The target is a cold shock-like protein from 16SrX: MSEKETKHCTEKIKGVCRWFNKDKGFGFLQKLDSDSQDIFFHQTDIKCEGFRSLDEGEEVEFTLVQGEKGPQAIEIVRFTKQSIK

The starting binder is an antibody Fv, numbered sequentially along each chain: VH: EVQLQESGPSLVKPSQTLSLTCSVTGDSIYVYMWSWIRKFPGNKLEYMGYILWDDENYYHPSLKSRISITRDTSKNQHYLQLSSVTTEDTATYYCANSDFLYWGEGTLVTVSA VL: DIVLTQSPATLSVTPGDSVSLSCRASQSVKLLFHWYQQKSHESPRLLIKYVSLSLSGIPSRFSGSGSGTDFTLSINSVETEDFGMYFCQQDHKSSATFGGGTKLEIK

Here is the predicted structure of the unmutated complex.
Amino acid sequence: MSEKETKHCTEKIKGVCRWFNKDKGFGFLQKLDSDSQDIFFHQTDIKCEGFRSLDEGEEVEFTLVQGEKGPQAIEIVRFTKQSIK
Amino acid sequence: EVQLQESGPSLVKPSQTLSLTCSVTGDSIYVYMWSWIRKFPGNKLEYMGYILWDDENYYHPSLKSRISITRDTSKNQHYLQLSSVTTEDTATYYCANSDFLYWGEGTLVTVSA
Amino acid sequence: DIVLTQSPATLSVTPGDSVSLSCRASQSVKLLFHWYQQKSHESPRLLIKYVSLSLSGIPSRFSGSGSGTDFTLSINSVETEDFGMYFCQQDHKSSATFGGGTKLEIK
Repeated sequence: MSEKETKHCTEKIKGVCRWFNKDKGFGFLQKLDSDSQDIFFHQTDIKCEGFRSLDEGEEVEFTLVQGEKGPQAIEIVRFTKQSIK
Repeated sequence: EVQLQESGPSLVKPSQTLSLTCSVTGDSIYVYMWSWIRKFPGNKLEYMGYILWDDENYYHPSLKSRISITRDTSKNQHYLQLSSVTTEDTATYYCANSDFLYWGEGTLVTVSA
Repeated sequence: DIVLTQSPATLSVTPGDSVSLSCRASQSVKLLFHWYQQKSHESPRLLIKYVSLSLSGIPSRFSGSGSGTDFTLSINSVETEDFGMYFCQQDHKSSATFGGGTKLEIK
């Protein structure tokens, strides 16, 4: 049994990929449900079975954390049929 | 709380290079992309291009041979250079952040002999 | 190249009327589609991003809808402060473009 996961569940957020550089392995998301600044992500934080990449305009869900240079996204999953509330 | 302000000459002669500065105040660490847009007489808007936080550029194909967008992070400034201008480059020039939530006030540049 | 076509070019209305502004894209833009207002002597103001997300501080009378290639900005009960230019935009990194605009003016 664990307490509420502050690392993973501090915030579940819907977002959209604004830019992704496949050669450098990083990109930026923006939130879909509030005004927000750009949110950095690294390809290793994309949770998928295949290629770890996102296309511009792809909708995702993610956990927001505070990174070294500002807000950062982890636990990034492509938006599917599952509803998050 | 990001504010942008364009500056530069208001009059440029044909064949010269138009050079503009965008000065940013507020928190620029969270913005990955800075853009330049211009509005022609007749209210047409044209997206000119951008610079990313890692200094990669995109330039609109129609401008690609004449445009340069650079930045100086220590001054929180981005720069637009447009070479070989003609009277068709007369426009109000804006800088904006990555999601176009924050725009500068715009600066009118007239290209005239 | 993605072309955005706005219609009508000019819309003359009386305050209190409800109106719809149209923007059509030459190909699908997913959800990277936004609406701006520009009043005389002002910079563009973002009203709606990602098709239908209203920004903080934007009056609730403004709403966005659409899918595929057809998008609509609706203004319920136009107020005198709403007159001005309205632009649609798609903003893929390599193909960002604006529509030609709709002028909303008093009848």

The site spans the target's strands and loops. The heavy chain covers an aromatic patch of Trp19, Phe26, Phe28 and Phe40, while the light chain meets Val16, Arg18, Leu32 and Glu56. All structures and binding effects here are computed, and only experiments could confirm them. Each variant is compared with the parent sequence, the best design up to that point.

What do heavy-chain Ser98Gly and light-chain Leu55Ala do together? Predicted affinity rises, and both swaps are kept. Ser98 hydrogen-bonds to target Asp38, whereas Gly98 bonds to target Arg18 through its backbone. Neighboring Asp99 also reaches target Arg18 and Gln30, and Ala55 newly grazes target Ser34. Glycine may let the loop settle differently, though neither swap is tested alone.

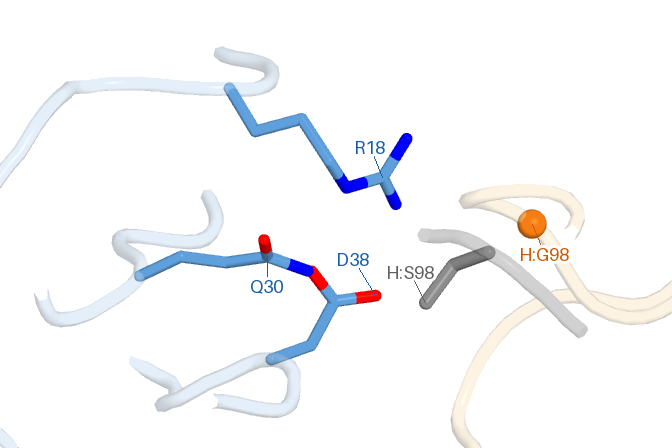
Heavy-chain Ser98Gly, with the old side chain gray, the new one orange, and target Arg18, Gln30 and Asp38 blue. The close-ups each come from a single predicted structure, whose polar contacts are dashed; the text counts only contacts that most of the models share.

How about heavy-chain Tyr50Phe with light-chain Leu31Thr? Predicted affinity is about the same, so the parent sequence stays. Either ring only brushes target Trp19, while Thr31 trades leucine's contact with target Glu59 for glancing ones with Val16 and Gly57.

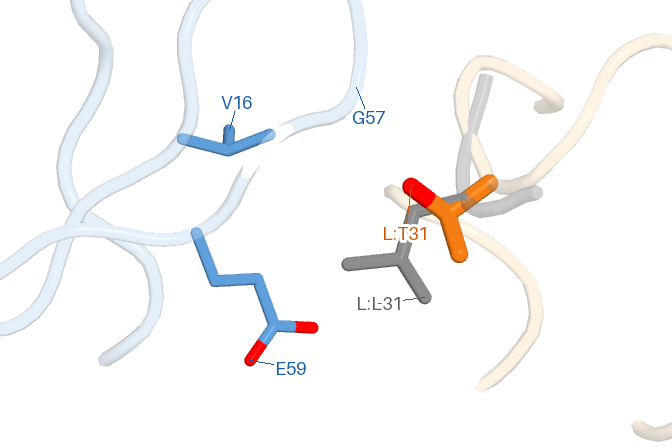
Light-chain Leu31Thr with target Val16, Gly57 and Glu59.

What follows from heavy-chain Met33Ile and light-chain Leu32Gln? The variant comes out far behind in the prediction. Met33 rests on target Trp19, and Leu32 on target Glu56 and Gly57. Branching at the former or polarity at the latter might spoil the fit, but the variant has no reliable docked structure to check.

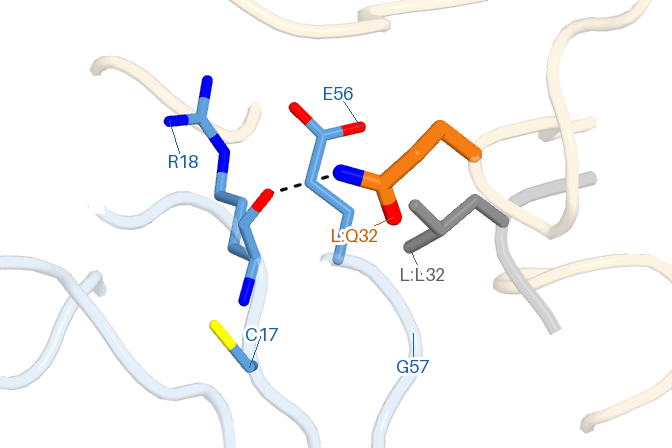
Light-chain Leu32Gln with target Cys17, Arg18, Glu56 and Gly57.

Can heavy-chain Tyr32Arg and light-chain Tyr50Glu replace the tyrosines? Predicted affinity falls sharply. Arg32 keeps target Phe28 and Phe40 and bonds to the Lys69 backbone, but leaves Asp38. Glu50 keeps target Val16 and Leu32 but loses the hydrogen bond to Gln30. Charged groups probably suit these largely nonpolar surfaces less than rings do.

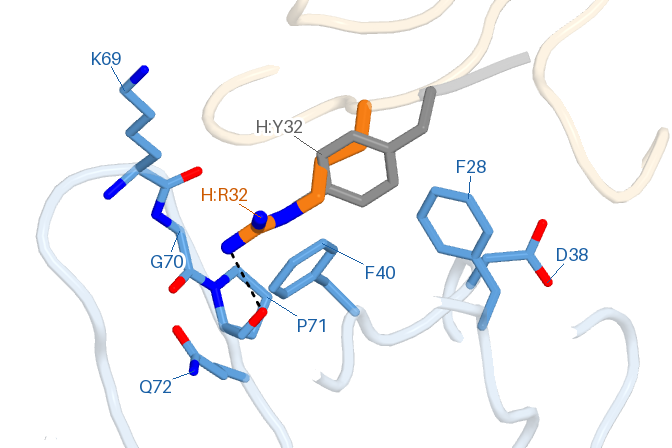
Heavy-chain Tyr32Arg with target residues including Phe28, Asp38, Phe40 and Lys69.

What does light-chain Lys49Glu do on its own? Predicted affinity is much lower. In the parent sequence, this framework lysine hydrogen-bonds to the backbone of target Asp33 and Ser34. The variant cannot be placed with confidence, plausibly because glutamate cannot donate those bonds and brings negative charge to an acidic loop.

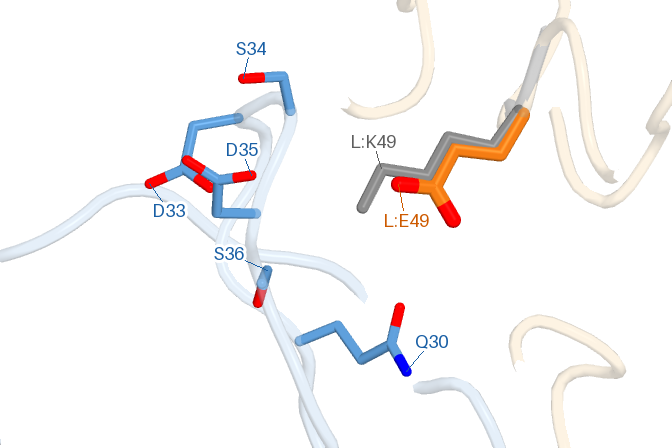
Light-chain Lys49Glu laid onto the earlier design's pose, with target Asp33, Ser34 and Asp35.

And heavy-chain Leu52Asp? It comes out behind in the prediction. Leucine lies against target Trp19, which aspartate hardly reaches, and the salt bridge from heavy-chain Glu56 to target Lys24 disappears. The indole ring likely prefers a hydrophobic neighbor.

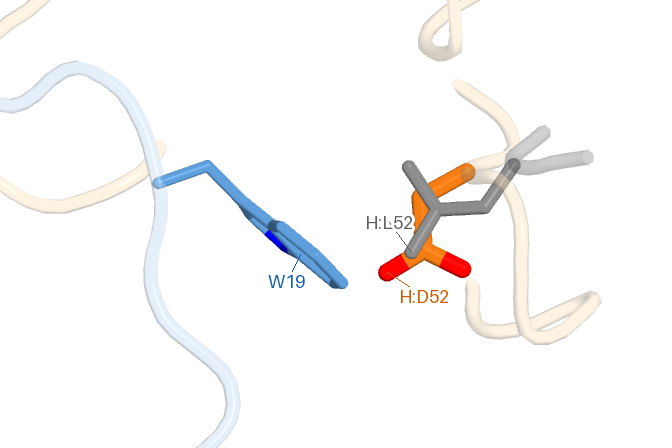
Heavy-chain Leu52Asp with target Trp19, the old binder laid onto the new pose.

What happens with light-chain Leu32Trp and Lys49Tyr? Predicted affinity drops steeply, and no dependable pose emerges. Tryptophan may crowd leucine's spot beside target Glu56 and Gly57, while tyrosine removes the amine that bonds to the target's Asp33 and Ser34 backbone. Either could be responsible.

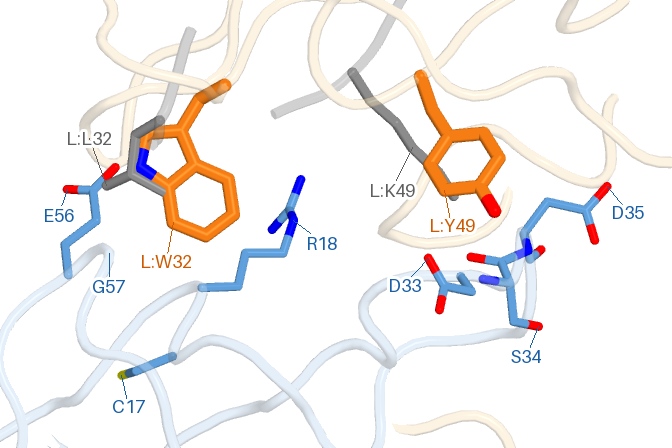
Light-chain Leu32Trp and Lys49Tyr with target residues including Asp33, Ser34, Glu56 and Gly57.

Where do heavy-chain Tyr102Ile and light-chain Tyr50Asp leave the design? It lands far behind in the prediction. Ile102 lacks the hydroxyl that bonded to target Gln37 and makes no lasting contact. Asp50 retains target Leu32 but loses Val16 and Gln30, suggesting it is too short to cover tyrosine's patch.

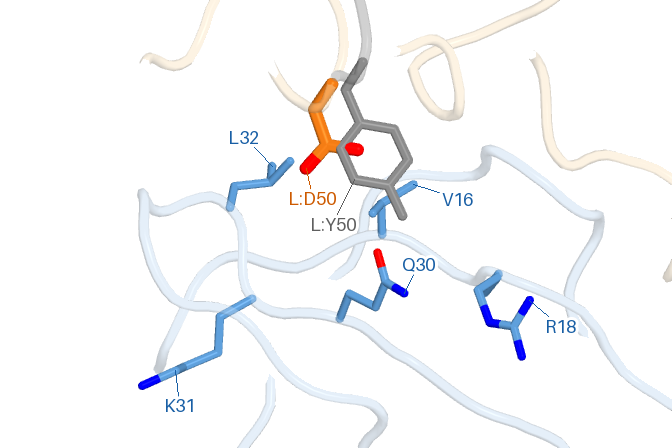
Light-chain Tyr50Asp with target residues including Val16, Gln30 and Leu32.

What difference does heavy-chain Asp99Asn make? Predicted affinity is higher, and the swap joins the parent sequence. Asp99 touches target Arg18 and bonds to Gln30, but sits near the like charge of target Asp38. Asparagine keeps those contacts and adds a hydrogen bond to the target's Ser36 backbone. A neutral amide of similar size probably relieves repulsion while supplying a donor.

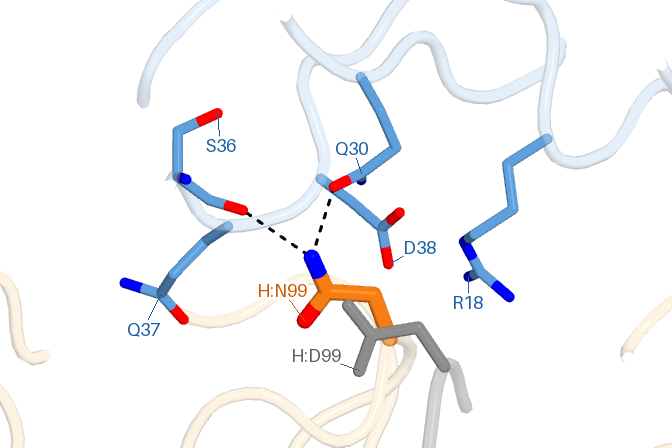
Heavy-chain Asp99Asn with target Arg18, Gln30, Ser36, Gln37 and Asp38.

How do heavy-chain Tyr50Arg and Gly98Glu fare? Predicted affinity is far lower. Arg50 replaces a light touch on target Trp19 with a positive charge near target Arg18. Glu98 forms no salt bridge with that arginine and loses glycine's backbone bond to it. Repulsion and an altered loop could both contribute.

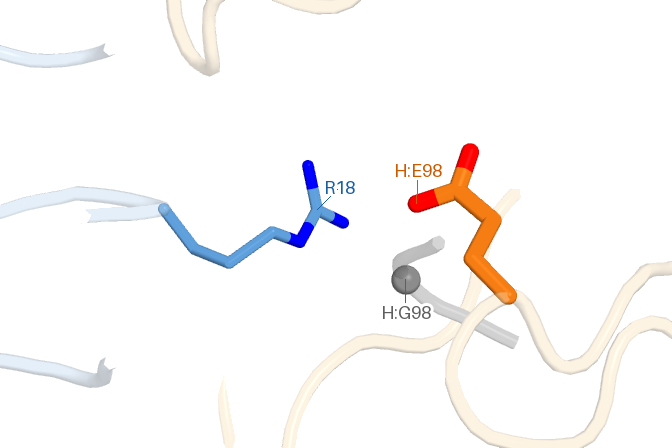
Heavy-chain Gly98Glu with target Arg18, the old binder laid onto the new pose.

What about light-chain Leu31Val with Leu32Phe? Predicted affinity falls. The shorter Val31 loses target Glu59, while Phe32 meets target Glu56 and Gly57 just as leucine does. Heavy-chain Tyr32 also leaves target Phe28 and Phe40, so the cost may extend beyond the swapped positions.

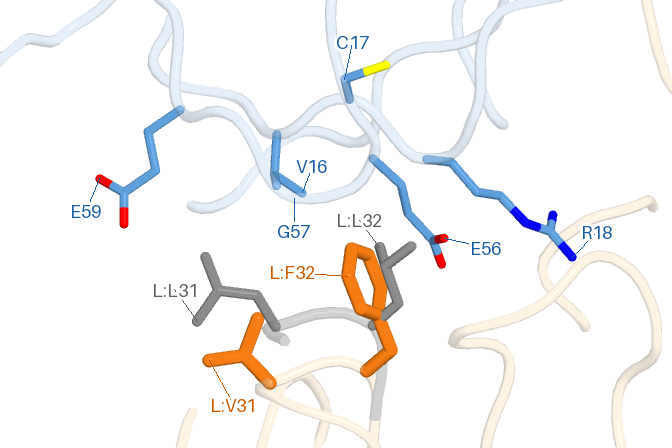
Light-chain Leu31Val and Leu32Phe with target residues including Glu56, Gly57 and Glu59.

Do light-chain His92Lys and Ala96Thr change anything? Predicted affinity holds level, and neither swap is kept. Lysine, like histidine, only skims target Glu56, and neither residue at position 96 stays in contact with the target.

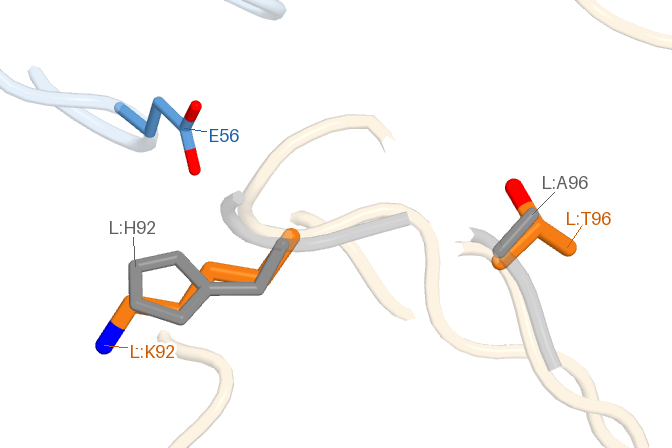
Light-chain His92Lys and Ala96Thr with target Glu56.

What if light-chain His92Lys is paired with heavy-chain Val31Ile? This variant comes out ahead in the prediction and becomes the parent sequence. Val31 only grazes target Gln37, whereas the larger isoleucine nestles against target Phe40 and Lys69 as heavy-chain Tyr32 shifts from the phenylalanines toward Gln37. Lys92 remains marginal. Added hydrophobic contact is a plausible explanation, although Val31Ile is never tested alone.

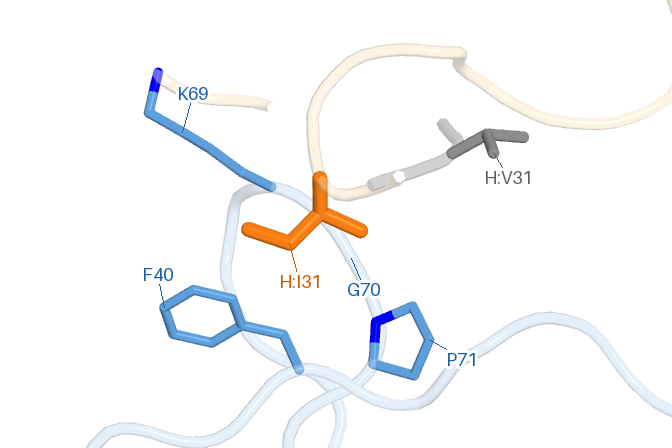
Heavy-chain Val31Ile with target Phe40, Lys69, Gly70 and Pro71, the old binder laid onto the new pose.

What comes of heavy-chain Asn97Tyr and light-chain Lys30Arg? Predicted affinity falls a long way. Arg30 turns a faint contact into a hydrogen bond with the target's Glu56 backbone. However, Tyr97 loses asparagine's hydrogen bond to target Gln37, and heavy-chain Ile31 leaves target Phe40 and Lys69. The bulkier ring may unsettle the heavy-chain fit.

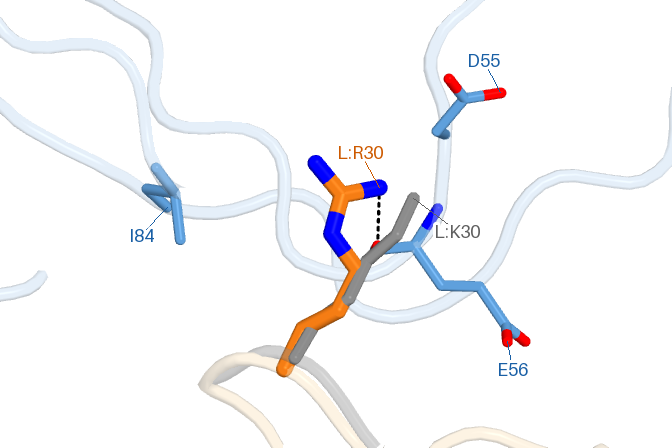
Light-chain Lys30Arg with target Asp55, Glu56 and Ile84.

How does the design respond to light-chain Lys49Ile and Tyr50Thr? Predicted affinity is much lower, and the pose shifts. Ile49 touches target Ser34 and Ser36 but cannot reproduce lysine's bond to the Ser34 backbone or its salt bridge with Asp35. Thr50 keeps target Gln30 and Leu32 but loses Val16. Together, the original residues appear to anchor the light chain.

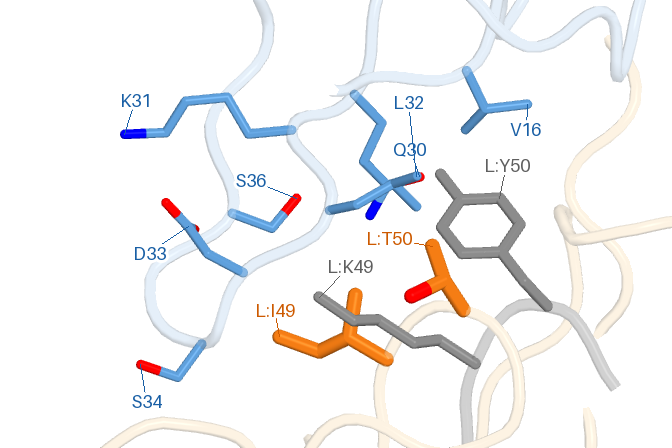
Light-chain Lys49Ile and Tyr50Thr with target residues including Val16, Gln30, Leu32 and Ser34.

What is the effect of heavy-chain Ile31Val with Tyr50Arg? The pair comes out far behind in the prediction. Val31 keeps target Lys69 and picks up Gly70 but loses Phe40. Tyr50 by now lies against target Trp19 and hydrogen-bonds to it, whereas arginine finds no stable partner. Both swaps give up contact with the aromatic patch, which may explain the loss.

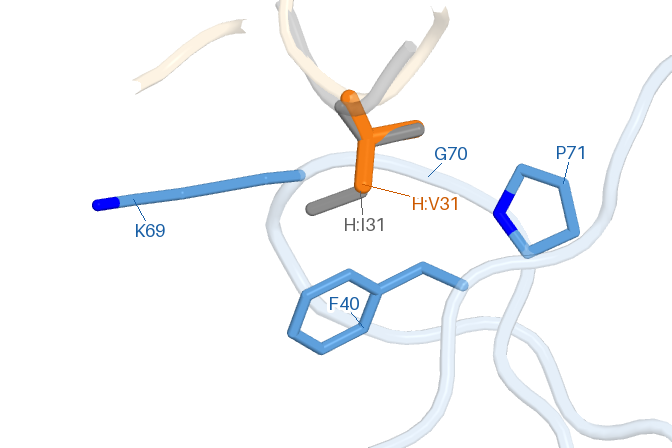
Heavy-chain Ile31Val with target Phe40, Lys69, Gly70 and Pro71.

The best design carries heavy-chain Val31Ile, Ser98Gly and Asp99Asn, plus light-chain Leu55Ala and His92Lys. Its interface is confidently modelled, and its predicted affinity is far higher than at the start.

Its sequence is: VH: EVQLQESGPSLVKPSQTLSLTCSVTGDSIYIYMWSWIRKFPGNKLEYMGYILWDDENYYHPSLKSRISITRDTSKNQHYLQLSSVTTEDTATYYCANGNFLYWGEGTLVTVSA VL: DIVLTQSPATLSVTPGDSVSLSCRASQSVKLLFHWYQQKSHESPRLLIKYVSLSASGIPSRFSGSGSGTDFTLSINSVETEDFGMYFCQQDKKSSATFGGGTKLEIK

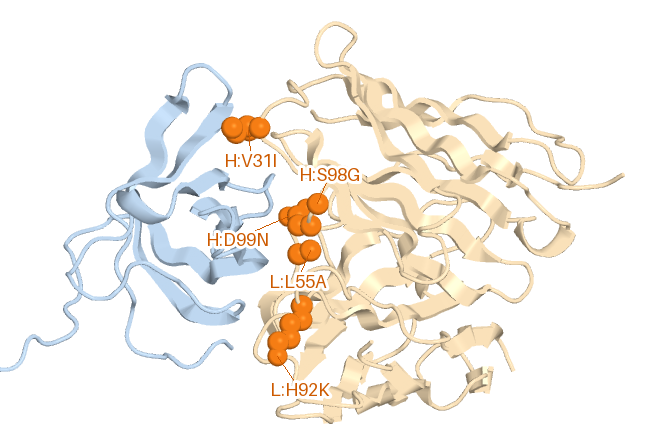
The final complex, with the target pale blue, the binder pale orange, and side chains that differ from the start as orange spheres.

Against this target, the predictions favor hydrophobic and aromatic cover for Trp19, Phe26, Phe28 and Phe40, supplied by heavy-chain Ile31, Met33, Tyr50, Leu52 and Trp53. Heavy-chain Asp54 and Glu56 pair with target Lys24, and light-chain Asp91 with target Arg18. Near the target's stretch from Gln30 to Asp38, they favor small, neutral hydrogen-bonding residues at heavy-chain Asn97, Gly98 and Asn99, along with the positive charge of light-chain Lys49. They also favor keeping light-chain Tyr50 across target Val16, Gln30 and Leu32, and light-chain Leu32 beside target Glu56 and Gly57.

The clearest things to avoid, each tested alone, are acidic side chains at light-chain position 49 and heavy-chain positions 52 and 99. Paired swaps also argue, less directly, against arginine at heavy-chain position 50, a small or acidic residue at light-chain position 50, and a bulky or polar one at light-chain position 32.